# Nanobody mutations against a peptide ABC transporter substrate-binding protein

The target is a peptide ABC transporter substrate-binding protein from Gammaproteobacteria, possibly just one domain of it.

Target sequence: MISESDWKKFKKIREKALDKFCSLALEDIQEALNKKDADAHSRYLYVYKIVENNDKRLSLIFDDYRRSKARIQLALMVSSDLVDEQDLNVLSDDLQEFIAKNG

Starting nanobody, numbered sequentially along the chain: QVQLVESGGGLVQAGGSLRLSCAASRSDVRVWVMGWYRQAPGKQRELVADIFKSGDTEYADSVKGRFTIARDNAKNTAYLQMNSLKPEDTAVYYCNAIIRLGVFEQLWGQGTQVTVSS

Folding the sequences together gives this model.
């Protein structure tokens, strides 16, 4: 279980990471909408697939927000390039070491 | 398609031991983390233990010192040794894995009943 201090900092990290994830997903959707080289039905289904795939990733990384999952979720966020290095530096040494090995 | 194949579990008296196993159906898949969650009737599913490819582990406070998780990376298999079992350990135990096939994906086993009689 992570410390109270790390938990409070994780909350802020998670908020920023979620926003970054969603911004990147919206960029992917916009690129798909800009492509007009197929019929409308195919383009519609392609956008649906992009949303569906991103929602699965979002669920894995961010859903079930609990202290017991915070270390796994943080490692996933770092592995997915969603976290600024400076935000990691304020975490406990133990958590930073865990992330360095697994993130 | 990758599936998790679970084995072990059953009925045991308090103070006894059980060993759970969980194997990914393909050995050529990168399994980032494997572990177990458990769910007792009327309660939320909770982490019991997990083990990363690095060898780092996590344990719920309620099982620390009694349960040991290990993995064989060559076989993509994890093992949970459960010692000094208590009635409050009674639950359905679900194997969980996070694999990487381009992107991260989560897999769940079907669940294995563990019942500890007092």

All structures and outcomes here are computed predictions, and none has been tested by experiment.

## S54G and E58D

If S54G and E58D are made in CDR2, binding is likely to be poorer. Binder S54 hydrogen-bonds to target N102, whereas glycine has no hydroxyl and only grazes K101 and N102. The shorter D58 keeps the salt bridge to target R71 but no longer packs against it. Either loss could matter, and the starting design remains the parent sequence.

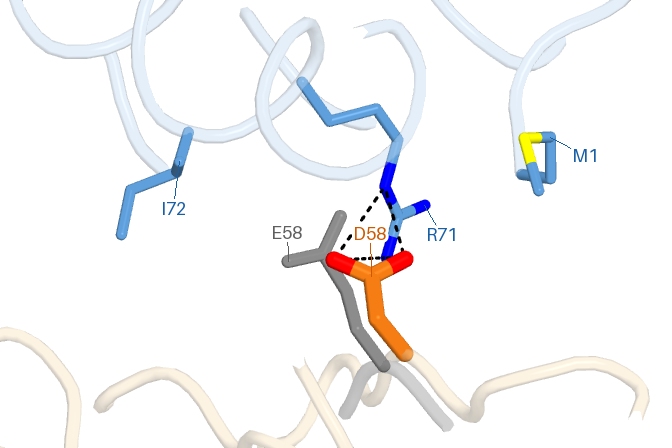
E58D near target M1, R71 and I72, with the old side chain gray, the new one orange and target residues blue. Each close-up shows one of several predicted models, with close polar atoms joined by dashes; only those that persist from model to model count as bonds in the text.

## F52Y, D56L and R100K

Against the parent sequence, F52Y with D56L and R100K is at a large disadvantage in predicted binding. In CDR2, F52 normally rests against target I72, F98 and N102, while D56 touches F98, pairs with K101 and hydrogen-bonds to N102. R100, in CDR3, hardly reaches target S79. The discarded variant has no reliable pose, so crowding by tyrosine's hydroxyl and loss of the aspartate's charge are only possible explanations.

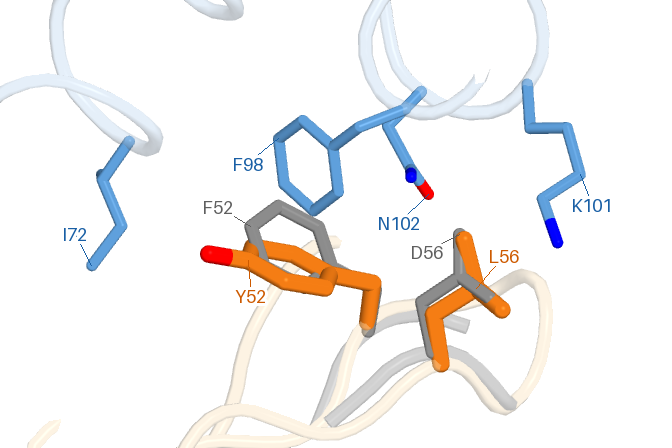
F52Y and D56L, overlaid on the parent's pose, with target I72, F98, K101 and N102.

## D50L, E58I and E105L

Consider D50L, E58I and E105L, which together worsen predicted binding and are dropped. Three acids become hydrophobic. D50 (CDR2) and E105 (CDR3) only brush target I72 and L60, respectively, but E58 has a salt bridge with R71 that isoleucine cannot make. That makes E58I a reasonable suspect, although the variant cannot be placed confidently.

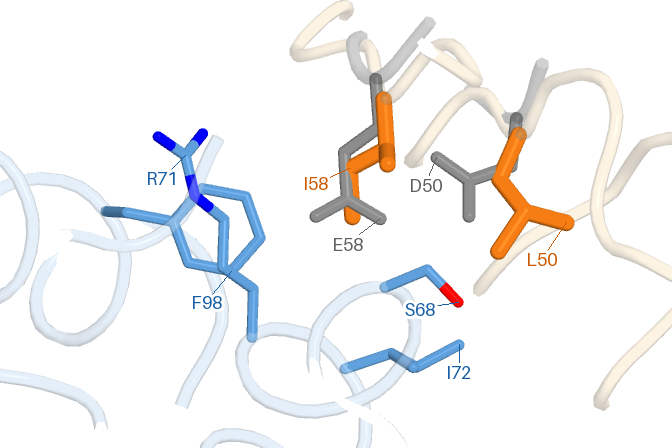
E58I and D50L near target S68, R71, I72 and F98.

## W32L, F104W and E105T

With W32L, F104W and E105T, the binder is expected to bind more tightly. In CDR1, L32 keeps the packing on target A75 and L76, and replaces tryptophan's hydrogen bond to the N102 backbone with simple contact. In CDR3, W104 still covers target L76 and S79 and adds a hydrogen bond to S79, something phenylalanine's ring cannot offer. T105, like the glutamate, only skims target L60.

Elsewhere, binder K53 gains contact with N102, and S54 gains contact with K101 and a backbone hydrogen bond to N102. Hydrogen bonds from binder R45 to target R66 and binder D56 to N102 disappear. No single mutation can take the credit, and all three enter the parent sequence.

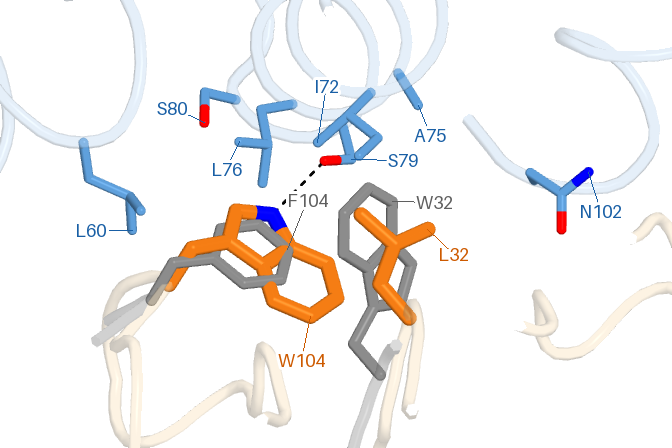
W32L and F104W with target A75, L76, S79 and N102.

## F52N and T57V

For F52N with T57V, both in CDR2, predicted binding moves sharply downward. T57 has little contact with target R71, while F52 lies against hydrophobic I72 and F98, which a small polar asparagine would probably cover poorly. No dependable pose is available to check this, and the parent sequence stands.

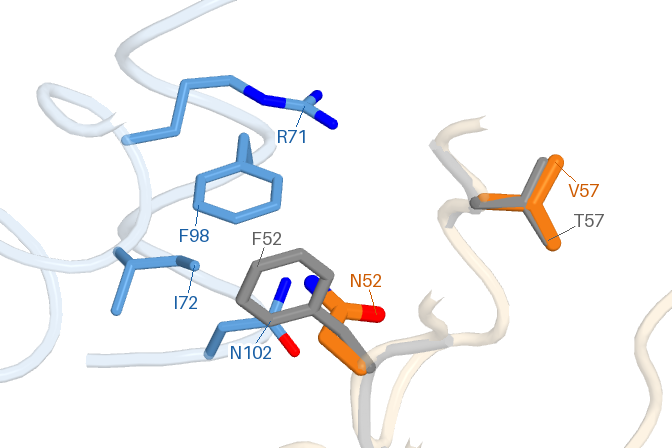
F52N and T57V, superimposed on the parent's pose, with target R71, I72, F98 and N102.

## D56V and R100S

If D56V and R100S are made, binding is likely to weaken. V56 still packs against target F98 but cannot form a salt bridge with K101. S100 loses arginine's marginal contact with target S79. The missing charge pair is the more obvious cost, though it is not tested alone. Neither mutation is kept.

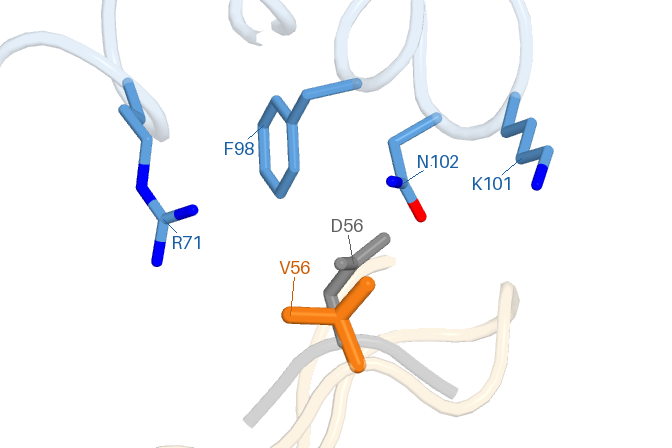
D56V beside target F98, K101 and N102.

## D56N and W104D

Between D56N with W104D and the parent sequence, predicted binding strongly favors the parent, which stays. Asparagine removes the charge that pairs with target K101, and aspartate replaces the broad ring over target L76 and S79 with a small charged group. Both changes look costly, but the variant's pose is too uncertain to give new contacts.

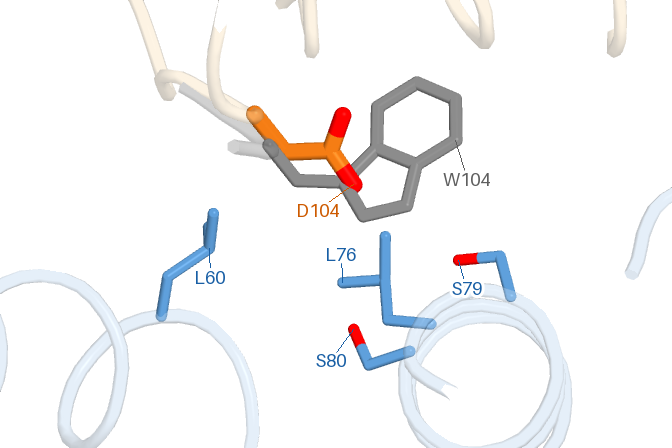
W104D with target L60, L76, S79 and S80.

## K53R and I98K

Consider K53R and I98K, a pair that lowers predicted affinity and is set aside. In CDR2, R53 barely reaches target N102, which the lysine packs against. In CDR3, I98 contacts target L76, whereas K98 lies against L60 and I72. A charge among these hydrophobic side chains may be unfavorable, since it must give up some surrounding water.

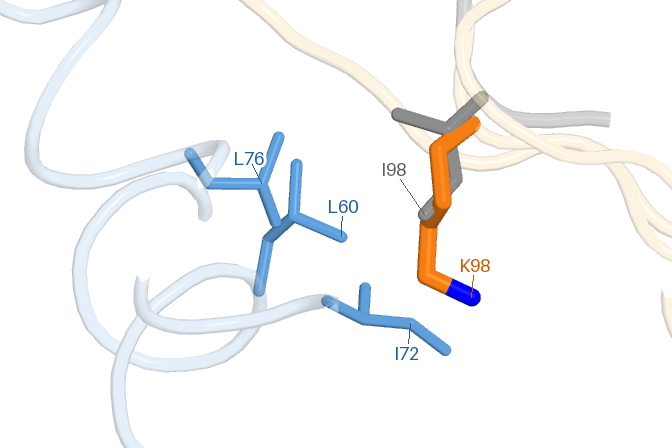
I98K among target L60, I72 and L76.

## F52L, S54N and W104R

With F52L, S54N and W104R, the binder is expected to bind much less tightly. The variant replaces the rings that meet target I72, F98 and L76, along with the serine bonded to N102. Leucine offers less surface than phenylalanine, and arginine brings charge to a largely nonpolar patch. Without a trustworthy pose these remain inferences, and the parent sequence is unchanged.

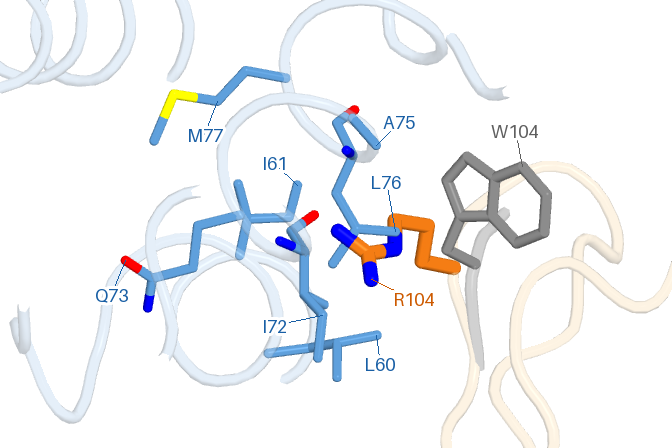
W104R, laid over the parent's pose, near target L60, I72, A75 and L76.

## E58D and V103F

For E58D with V103F, predicted binding moves upward, and both join the parent sequence. D58 again keeps the salt bridge to target R71 without the packing, and binder T57 gains a backbone hydrogen bond to R71. In CDR3, F103 contacts target R57 as valine does, perhaps giving arginine a broader surface to lie against. E58D also appears in the weaker S54G variant, so its companions or the sequence background evidently matter.

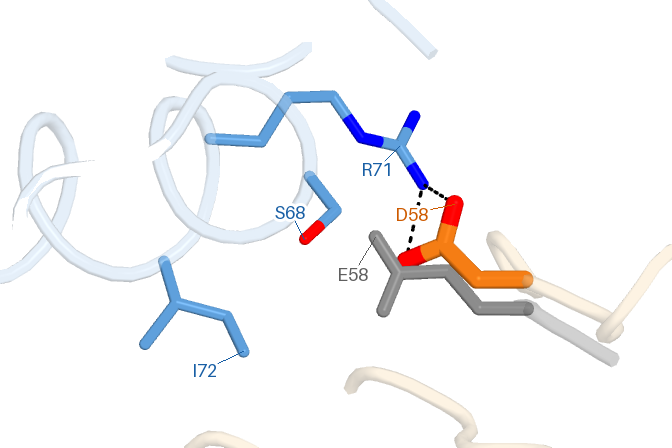
E58D near target S68, R71 and I72.

## S54V and F103W

If S54V and F103W are made, binding is likely to be far poorer. V54 keeps contact with target K101 but loses both hydrogen bonds to N102, while W103 still rests on target R57. Binder K53 also parts from N102, and binder I98 from L60. As with glycine, losing the serine's hydroxyl offers a plausible explanation. The pair is discarded.

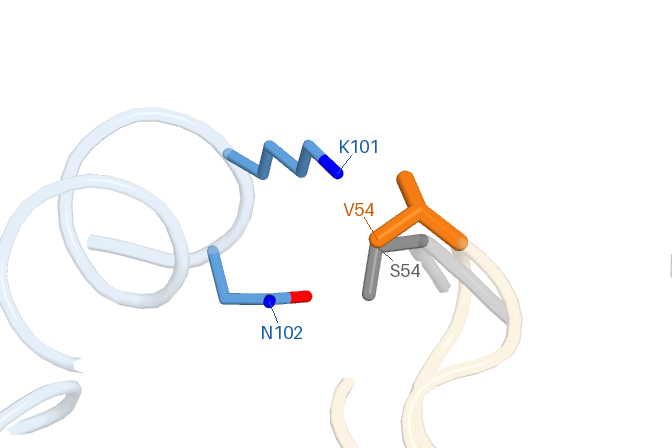
S54V beside target K101 and N102.

## L32I, F103I and T105H

Compared with the parent sequence, L32I with F103I and T105H falls far behind in predicted binding and is not kept. I32 retains target N102 but exchanges A75 and L76 for I72, which binder V33 and I98 now also touch. I103 still meets target R57, and H105 stays at the edge of L60. Isoleucine branches closer to the backbone than leucine, so shape may matter at position 32, though losing the ring at 103 could contribute.

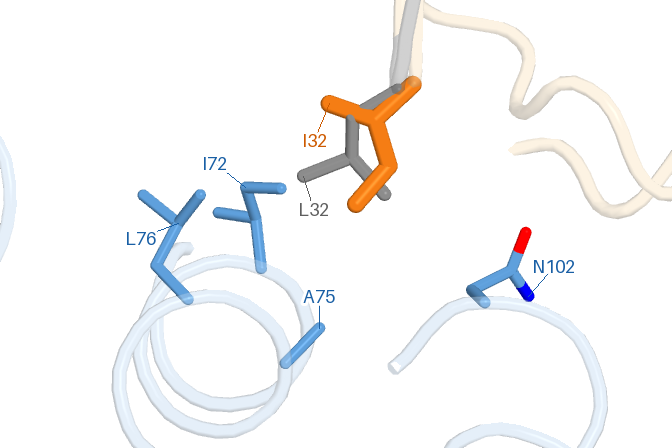
L32I with target I72, A75, L76 and N102.

## R30P and Q106E

Consider R30P and Q106E, which improve predicted binding and pass into the parent sequence. Position 30 in CDR1 has no stable target contact before or after, and E106 in CDR3 packs against target L60 as glutamine does. Binder R100 gains a hydrogen bond to the backbone of target S79. Proline might stiffen its loop, but the contacts at the mutated sites do not explain the gain.

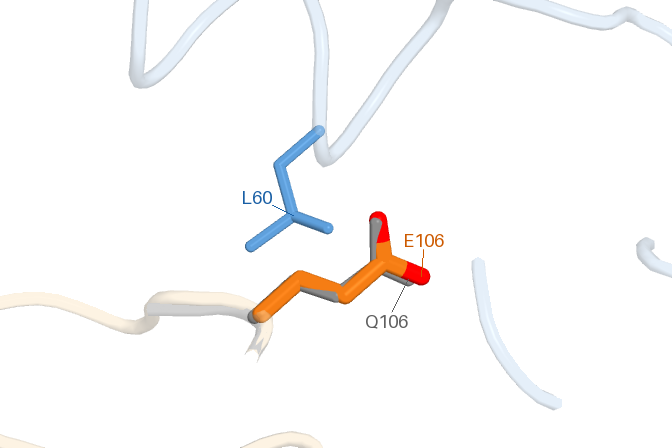
Q106E beside target L60.

## T57Y and W104T

With T57Y and W104T, the binder is expected to bind far more weakly, so both are dropped. Tyrosine adds bulk where threonine now only grazes target R71. At 104, threonine can hydrogen-bond but is probably too small to cover target L76 and S79 as tryptophan does. No convincing pose emerges, as with aspartate and arginine at this position.

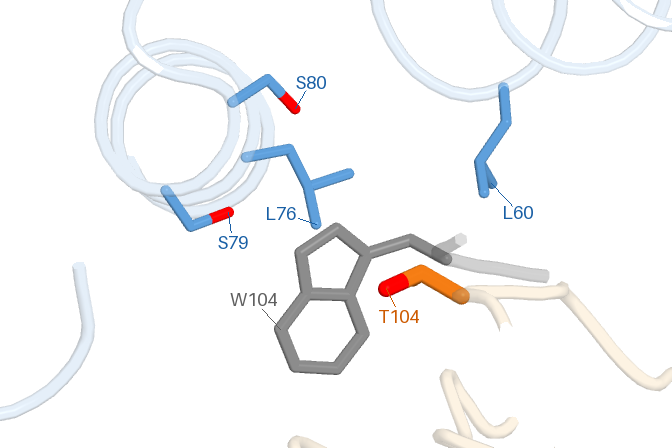
W104T near target L60, L76, S79 and S80.

## L32Y, F52M and D58E

For L32Y, F52M and D58E, predicted binding drops steeply, and the parent sequence stays. Y32 loses target A75 but hydrogen-bonds to the N102 backbone. M52 keeps all of phenylalanine's partners. E58 retains the R71 salt bridge, restores packing there and hydrogen-bonds to the backbone of target M1.

Binder D50, D56 and W104 gain polar links to target R71, N102 and S80, respectively. Meanwhile K53 loses N102, and the backbone hydrogen bonds between S54 and N102 and between R100 and S79 vanish. The contacts do not clearly explain so large a drop, and new bonds evidently do not guarantee a better fit.

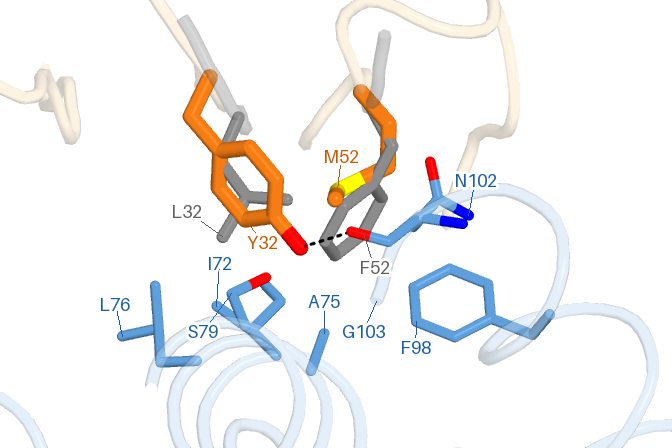
L32Y and F52M with target I72, A75, L76, F98 and N102.

## D50Y and F52P

If D50Y and F52P are made, binding is likely to be much poorer. Y50 packs against target I72 and hydrogen-bonds to R71, but P52 keeps only F98 of its three partners. Binder V33 gains I72, and D56 gains a backbone hydrogen bond to R71. However, L32 leaves target A75, and the salt bridges to K101 and R71 both break, suggesting that proline or the bulky tyrosine displaces CDR2. Neither mutation is kept.

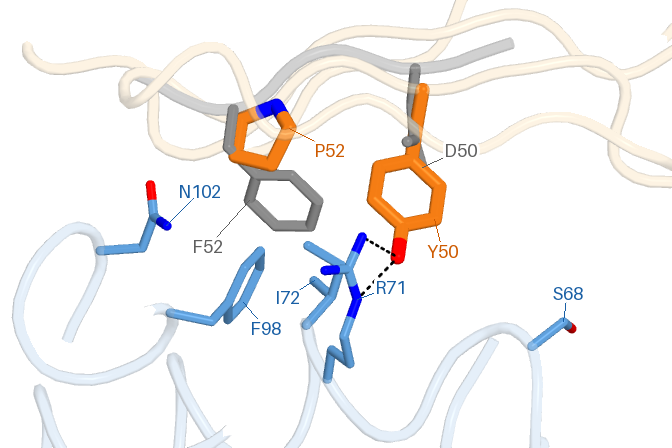
F52P and D50Y near target R71, I72, F98 and N102.

## The final design

The best design carries R30P, W32L, E58D, V103F, F104W, E105T and Q106E. It is predicted to bind far better than the start, with a confidently modelled interface.

Final sequence: QVQLVESGGGLVQAGGSLRLSCAASRSDVPVLVMGWYRQAPGKQRELVADIFKSGDTDYADSVKGRFTIARDNAKNTAYLQMNSLKPEDTAVYYCNAIIRLGFWTELWGQGTQVTVSS

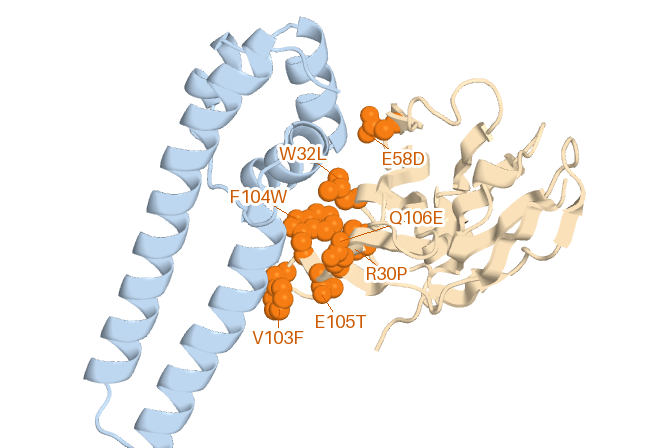
The whole final complex, with the target pale blue, the binder pale orange and side chains that differ from the start as orange spheres.

## What this target wants from a binder

The predictions favor nonpolar coverage of the target's helices: binder L32 on A75 and L76, F52 on I72 and F98, I98 on L60 and L76, and W104 on L76 and S79, with a hydrogen bond to S79. Binder F103 on R57 and E106 on L60 extend that surface.

They also favor specific polar partners: a small hydroxyl-bearing serine at 54 for target N102, and acids at 56 and 58 for target K101 and R71. Binder K53 against N102 and R100 bonded to the S79 backbone complete the interface.

They argue against replacing F52 or S54, neutralizing the acids at 56 and 58, putting charge at 98, or making 104 small or charged. Because every variant combines mutations, these preferences are inferred from recurring patterns and contacts, and no position is tested in isolation.